Engineer: How does a nanobody grip a site that mixes exposed aromatic rings with polar and charged side chains? The target is a lipocalin-like domain-containing protein from Chryseobacterium.

Target: MKKLLFTVFTVLSFIGCSNHDDENTQTTSNPVTTQYFHPPTWIQGKWQKDGTSLYKFTNDDFYTIAGSIETSYKSILQQGASLGATSSVPETISETVYEFTIKSGSTNAEYKFKKINSTKIEWVNYPYASTVGAFYLTKQ

Starting nanobody: QVQLVESGGGLVQPGRSLRLSCAASGYTISLGFSAWYRQAPGKQRELVASILPSGYTYYADSVKGRFTISRDNGKNTVYLQMNSLKPEDTAVYYCNVGFRSYWGQGTQVTVSS

A model of the two together, with the target as the first chain:
Amino acid sequence: MKKLLFTVFTVLSFIGCSNHDDENTQTTSNPVTTQYFHPPTWIQGKWQKDGTSLYKFTNDDFYTIAGSIETSYKSILQQGASLGATSSVPETISETVYEFTIKSGSTNAEYKFKKINSTKIEWVNYPYASTVGAFYLTKQ
Amino acid sequence: QVQLVESGGGLVQPGRSLRLSCAASGYTISLGFSAWYRQAPGKQRELVASILPSGYTYYADSVKGRFTISRDNGKNTVYLQMNSLKPEDTAVYYCNVGFRSYWGQGTQVTVSS
């Protein structure tokens, strides 16, 4: 829980700083050969709670949403790899569970989701679930 | 390197309002989870309100309808507007960002007649 918030913030802070890596002519890791996210079909789409969009999944990406801004983690991780960062996204995928950890440097961002039905999922490790109870998202 | 500066606490009469501020440096408020906690003497620290990067908010039942959490991303600041204050709201209020990773030093709110 704690590492999730800290990790996401740290990764975003570092990755947004460079568009010029091609000018350095480096032979570092090539992010285009690595697909980080493999979201199962049941989680693909846009998910909201009480009219507020939170997350989006595609066949190869995970986004966080803040109003009209959608932040692609595929893009963040690819940009980080172009700067020499080592990143991976170990996943656990089933018909009812999608877990993944965004690993970048010494930080980890862990997400756990469970399918409730075709239009409803649980964000299992919602940071405040121990205080406020289960956190459900509905498909938009 | 992350610094949180809380302000806006004080002594007020019941029914009055206060606005707490938490200005952050070294941490981007819009990208992470932000929360206000409070701790009354002899009690455990409790979650009062939180705001997600999406703008989704949570409020404890004891403050719902009276308190409002918000943020100003341009000022990198999280706020807690506290209306209709009650003696039971007396506590040290703590800003928390990064989900328990970074805490302010706290600001005292005292509500007494």
């Amino acid at each position: 829980m704690k590492k999730l918030l800290f990790t996401v913030f740290t990764v975003l802070s570092f990755i947004g700083c460079s568009n010029h890596d091609d000018e350095n002519t480096q032979t570092t890791s090539n992010p285009v050969t690595t697909q980080y996210f493999h979201p199962p079909t049941w989680i693909q789409g846009k998910w909201q709670k009480d009219g507020t969009s939170l997350y989006k999944f595609t066949n190869d990406d995970f986004y966080t949403i803040a109003g009209s801004i959608e932040t692609s983690y595929k893009s963040i991780l690819q940009q980080g790899a172009s700067l020499g960062a080592t990143s991976s996204v170990p996943e656990t995928i089933s018909e009812t569970v999608y877990e993944f950890t965004i690993k970048s440097g010494s930080t980890n961002a862990e997400y756990k989701f469970k399918k409730i039905n075709s239009t409803k999922i649980e964000w299992v490790n919602y940071p405040y679930a121990s205080t406020v109870g289960a956190f459900y998202l509905t498909k938009q | 390197q992350v610094q949180l500066v809380e302000s806006g606490g004080g002594l007020v009469q019941p029914g009055r309002s206060l606005r707490l501020s938490c200005a952050a440096s070294g941490y981007t408020i819009s990208l992470g989870f932000s929360a206000w906690y409070r701790q009354a003497p002899g009690k455990q620290r409790e979650l009062v309100a939180s705001i997600l990067p999406s703008g989704y908010t949570y409020y404890a039942d004891s403050v719902k309808g009276r308190f409002t959490i918000s943020r100003d991303n341009g000022k990198n600041t999280v706020y807690l507007q506290m209306n209709s204050l009650k003696p039971e709201d007396t506590a040290v209020y703590y800003c928390n960002v990064g989900f328990r990773s970074y805490w302010g030093q706290g600001t005292q709110v005292t509500v007494s007649s």

Analyst: All structures and binding effects here are computed, not measured. Numbering runs sequentially along each chain, with no antibody scheme. Initially, the binder's Ala35, Leu47, Ser50 and Phe99 surround target Tyr128, while its Phe33 and Leu52 meet target Trp123.

Engineer: What is your verdict on the binder substitutions Tyr27 to Glu, Tyr56 to Phe and Gly98 to Asp together?

Analyst: Very unfavourable; predicted binding drops sharply, with no reliable pose. Only Tyr56, in CDR2, had steady contacts, with target Lys49, Asp50, Thr52 and Phe135. Its lost hydroxyl and the two new charges cannot be judged separately.

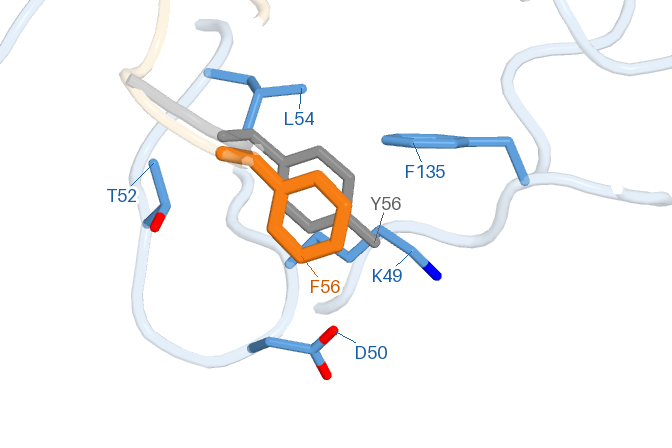
Tyr56 to Phe, overlaid on the earlier pose near target Lys49, Asp50 and Phe135, with the old side chain gray, the new orange and target residues blue. Dashes in these pictures mark polar contacts in a single prediction; the discussion ignores those that don't recur across predictions.

Engineer: Is a variant with Thr28 to Asn, Leu31 to Ile and Ser101 to Arg a poorer binder than the running best?

Analyst: Yes, far poorer in prediction, without a trustworthy pose. Leu31 in CDR1 only grazed target Val8 and Phe9, and the others had no steady contact, so the cause is unclear.

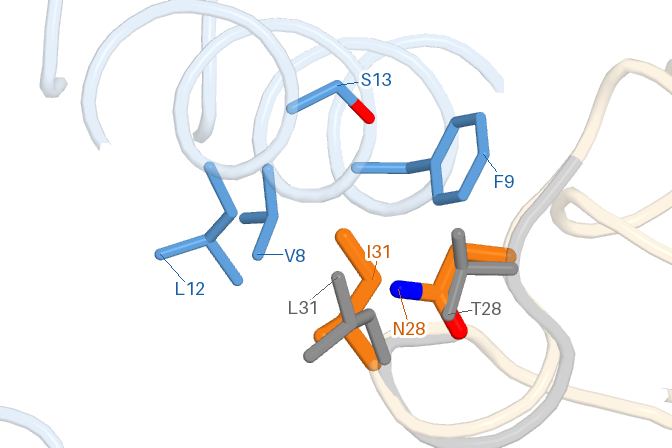
Leu31 to Ile and Thr28 to Asn, overlaid on the earlier pose near target Val8 and Phe9.

Engineer: Can Thr28 to Asp alone out-bind the running best?

Analyst: No, it is predicted to fall short. The pose moves, but neither residue holds a target contact, leaving the loss unexplained.

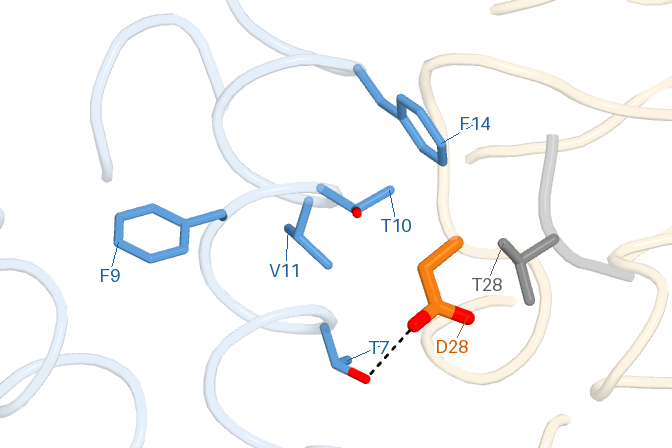
Thr28 to Asp, with target Phe9, Thr10 and Val11.

Engineer: Rate Ser101 to Tyr as positive, negative or null for affinity.

Analyst: Strongly negative, by prediction. This CDR3 serine had no steady partner, and the variant has no dependable pose to show why the ring hurts. The starting design remains the running best.

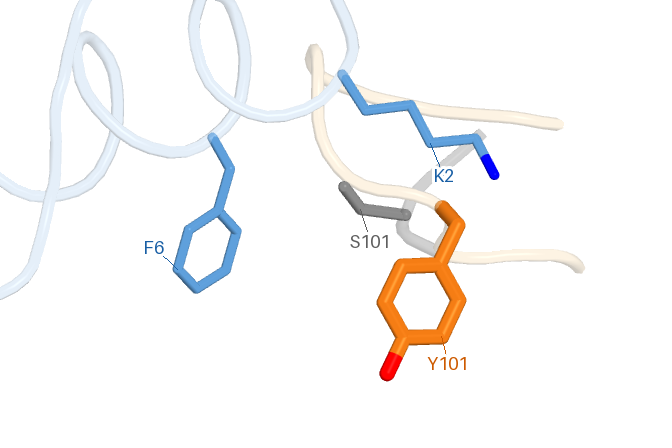
Ser101 to Tyr, overlaid on the earlier pose near target Lys2 and Phe6.

Engineer: What verdict would you give Phe33 to Asp?

Analyst: Favourable; predicted binding rises, making this the running best. In CDR1, Phe33 lay against target Trp123 and Pro127. Asp33 instead touches and hydrogen-bonds to target Tyr128, which binder Tyr37 also reaches as the pose adjusts. A tyrosine offers a hydroxyl as well as a ring, so a polar partner plausibly repays the lost hydrophobic contact.

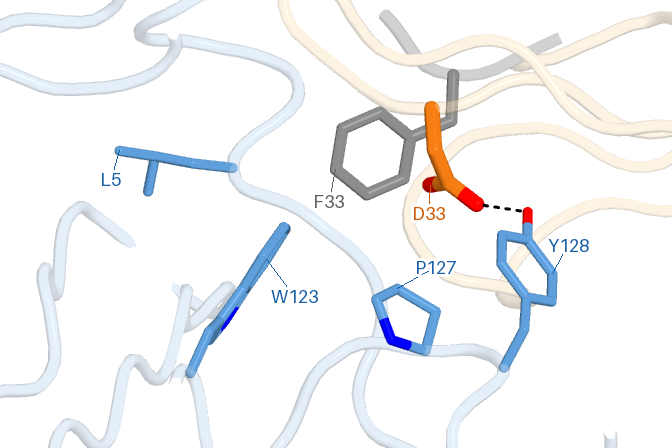
Phe33 to Asp, with target Trp123, Pro127 and Tyr128.

Engineer: Do Ala35 to Met, Ser54 to Ile and Arg100 to Tyr make a poorer binder?

Analyst: Yes, a much poorer one in prediction, with no credible pose. Ala35 sat against target Tyr128, Ser54 against target Leu54, and Arg100 brushed target Pro127 and Tyr128. Crowding at the two small positions is possible, but no substitution is isolated.

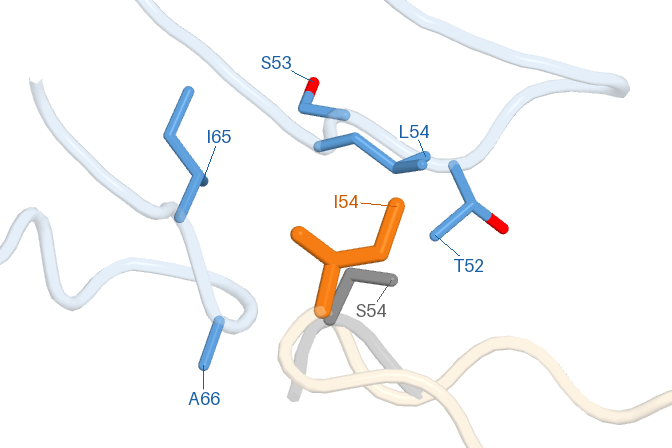
Ser54 to Ile, overlaid on the earlier pose near target Leu54, Ile65 and Ala66.

Engineer: Can Ser101 to Val beat the running best?

Analyst: No, it is expected to tie. Ser101 now skims target Met1 and Lys2, whereas valine keeps no steady contact. Binder Phe99 reaches target Trp123 in a shifted pose, without evident benefit.

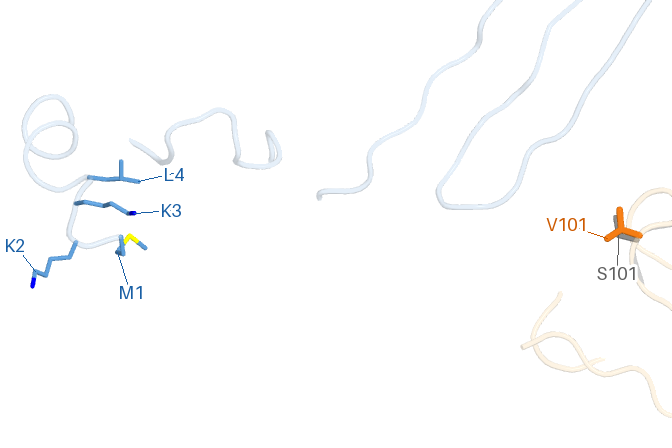
Ser101 to Val, with target Met1 and Lys2.

Engineer: How do Leu31 to Ile, Leu52 to Tyr and Tyr56 to Trp rate for affinity?

Analyst: Heavily negative in prediction, and the pose becomes uncertain. In the running best, Leu31 touches target Phe9, Leu52 nestles against target Leu54, Trp123 and Tyr126, and Tyr56 hydrogen-bonds to target Asp50. Larger rings may not fit in CDR2, though any of the three could be responsible.

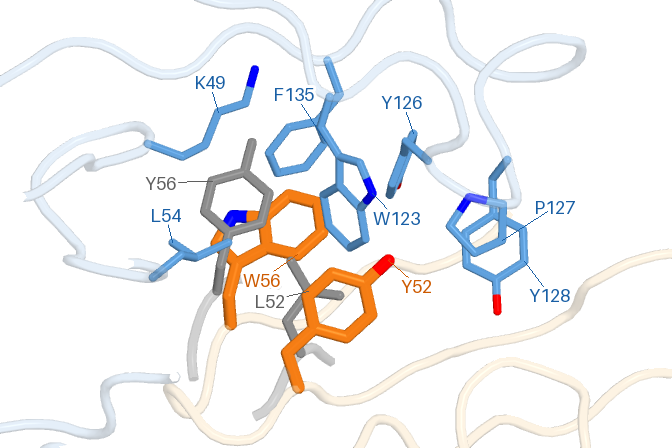
Tyr56 to Trp and Leu52 to Tyr, with target Lys49, Trp123, Tyr126 and Phe135.

Engineer: Your verdict on Ser54 to Asn?

Analyst: Very unfavourable; computed binding falls steeply. Asparagine keeps serine's contact with target Leu54, hydrogen-bonds to that residue's backbone and reaches target Ala66. But the pose shifts, and binder Tyr56 loses its packing against target Asp50 while meeting Leu54. Extra bulk may displace CDR2, which would also fit the earlier isoleucine variant.

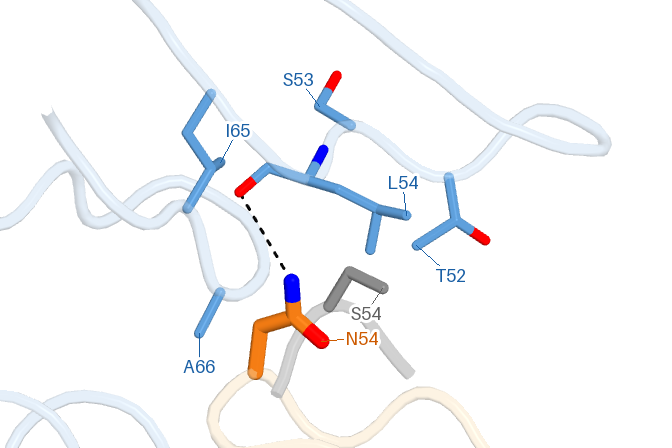
Ser54 to Asn, with target Leu54 and Ala66.

Engineer: Is Phe99 to His a poorer binder than the running best?

Analyst: No, a predicted equivalent. Histidine retains this CDR3 ring's contact with target Pro127, hydrogen-bonds to its backbone and touches target Tyr128. Binder Asp33 gains Pro127 while binder Tyr37 loses Tyr128, so the changes may cancel.

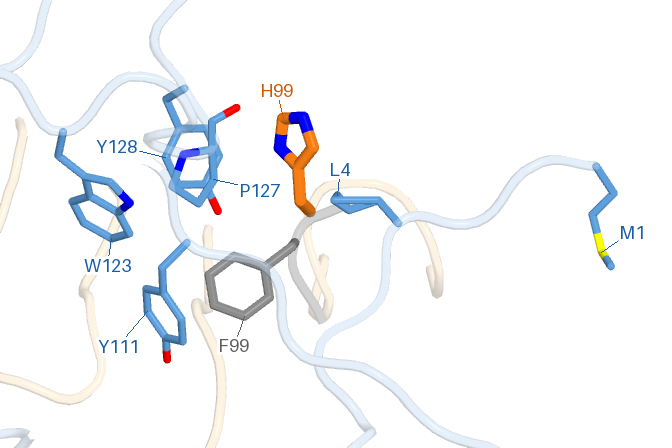
Phe99 to His, with target Pro127 and Tyr128.

Engineer: Can Ser101 to Glu out-bind the running best?

Analyst: No, the prediction is a tie. The pose moves and serine's faint contacts with target Met1 and Lys2 disappear. Despite its negative charge, glutamate forms no steady pairing with that lysine.

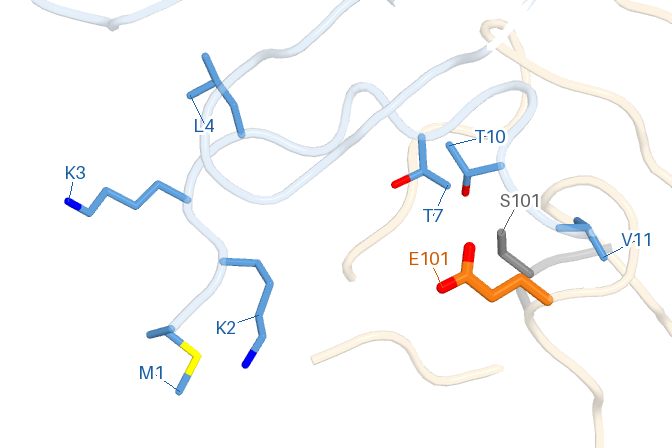
Ser101 to Glu, with target Met1, Lys2 and Lys3.

Engineer: Rate Tyr56 to Phe, this time alone.

Analyst: Negative, most likely, as modelled. The ring still meets target Lys49, Thr52 and Phe135, but loses both packing and hydrogen bond with target Asp50. Binder Tyr37 also leaves target Tyr128 as the pose shifts. The hydroxyl apparently helps seat CDR2 in this design.

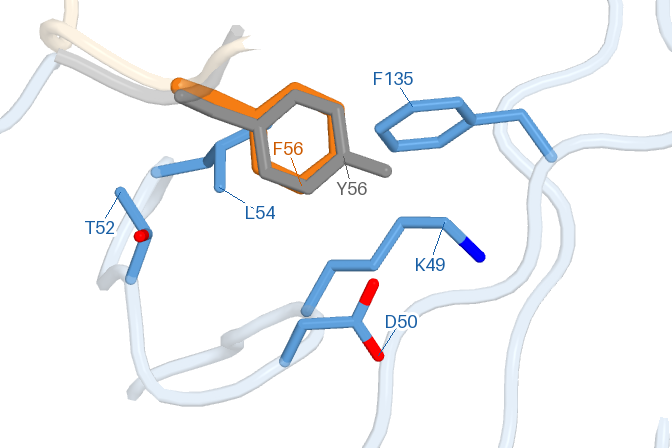
Tyr56 to Phe, with target Lys49, Asp50, Thr52 and Phe135.

Engineer: What verdict does Arg100 to Gln get?

Analyst: Neutral; predicted binding is flat. Arginine only brushed target Pro127 and Tyr128. Glutamine hydrogen-bonds to the Pro127 backbone, and binder Phe99 reaches target Trp123 in an altered pose. A new bond may merely replace one to water. Asp33 is still the only substitution carried forward.

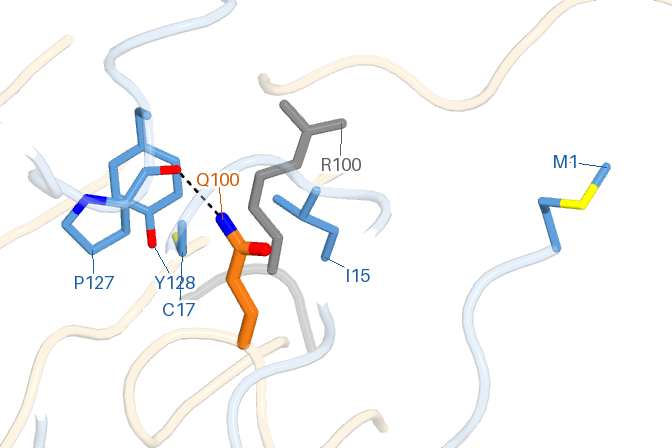
Arg100 to Gln, with target Pro127 and Tyr128.

Engineer: Is the combination of Ser50 to Thr, Gly98 to Tyr and Ser101 to Tyr a poorer binder?

Analyst: No, it is predicted to bind better, and becomes the running best. Thr50 in CDR2 keeps serine's contact with target Tyr128, Tyr98 reaches target Phe6 where glycine had no partner, and Tyr101 has no steady contact. In the shifted pose, binder Leu52 gains target Phe135 and binder Phe99 gains Tyr128, which binder Tyr37 loses. Credit cannot be divided, but Tyr101, so damaging in an earlier round, is tolerated in this setting.

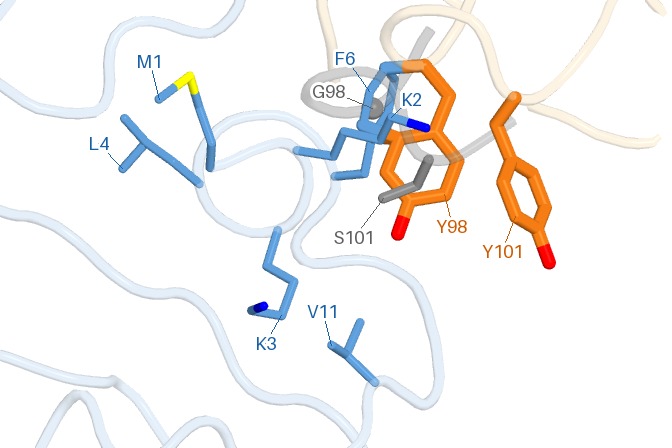
Gly98 to Tyr and Ser101 to Tyr, with target Met1, Lys2 and Phe6.

Engineer: Can Tyr98 to Pro out-bind that?

Analyst: Yes, in prediction it can, and it is the new running best. The contact with target Phe6 goes, the pose shifts, and binder Tyr56 loses its hydrogen bond to target Asp50, so neither contact is indispensable. Contacts don't explain the gain; proline's restricted backbone may hold CDR3 in a useful shape.

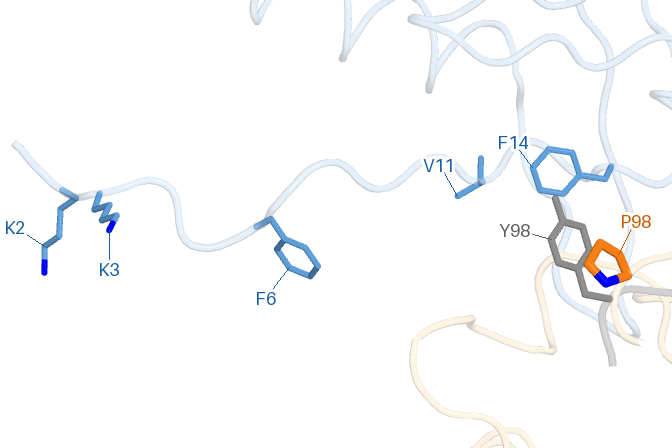
Tyr98 to Pro, with target Phe6 and Val11.

Engineer: Rate Thr50 to Leu for affinity.

Analyst: Negative, going by the prediction. Both side chains touch target Tyr128, but the pose moves with leucine. Since serine and threonine both fit, this spot probably prefers something small and polar.

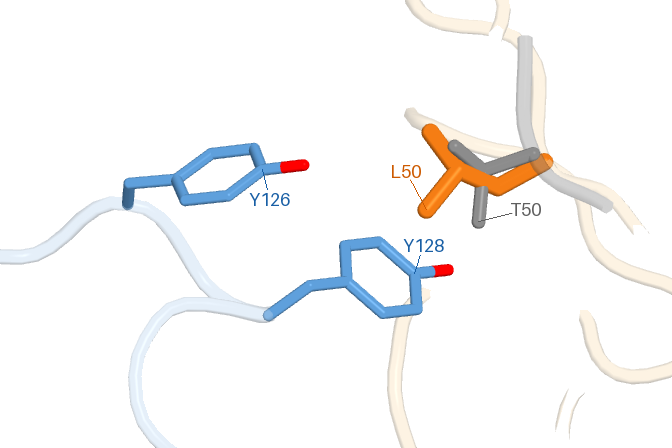
Thr50 to Leu, with target Tyr126 and Tyr128.

Engineer: Which design comes out best overall?

Analyst: The one carrying Asp33, Thr50, Pro98 and Tyr101. Its modelled interface is confident, and it is predicted to bind far better than the start.

Final nanobody: QVQLVESGGGLVQPGRSLRLSCAASGYTISLGDSAWYRQAPGKQRELVATILPSGYTYYADSVKGRFTISRDNGKNTVYLQMNSLKPEDTAVYYCNVPFRYYWGQGTQVTVSS

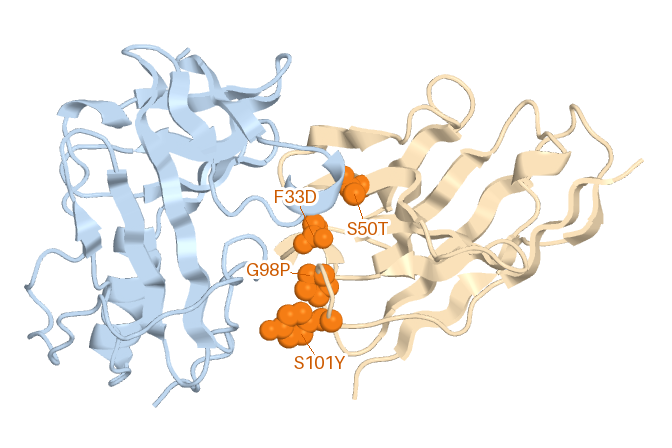
The final complex, target pale blue and binder pale orange, with side chains that differ from the start as orange spheres.

Engineer: So what does this target want from a binder?

Analyst: The predictions favour surrounding target Tyr128 with a hydrogen-bonding Asp33, small Ala35 and Thr50, hydrophobic Leu47 in the framework, and a ring at 99, either Phe or His. In CDR2, they favour Leu52 against target Trp123, Tyr126 and Phe135, a small Ser54 against target Leu54, and Tyr56 across target Lys49, Asp50, Thr52 and Phe135. Binder Tyr58 covers target Val132, though it was never varied. Proline suits binder position 98 without any steady contact, while the effect of 101 depends on context.

They argue against larger side chains at binder position 54, leucine at 50, aspartate at 28 and removing the Tyr56 hydroxyl. Added hydrogen bonds to the target backbone bring no predicted gain at 54, 99 or 100, so judge each new contact by what it does to the rest of the interface.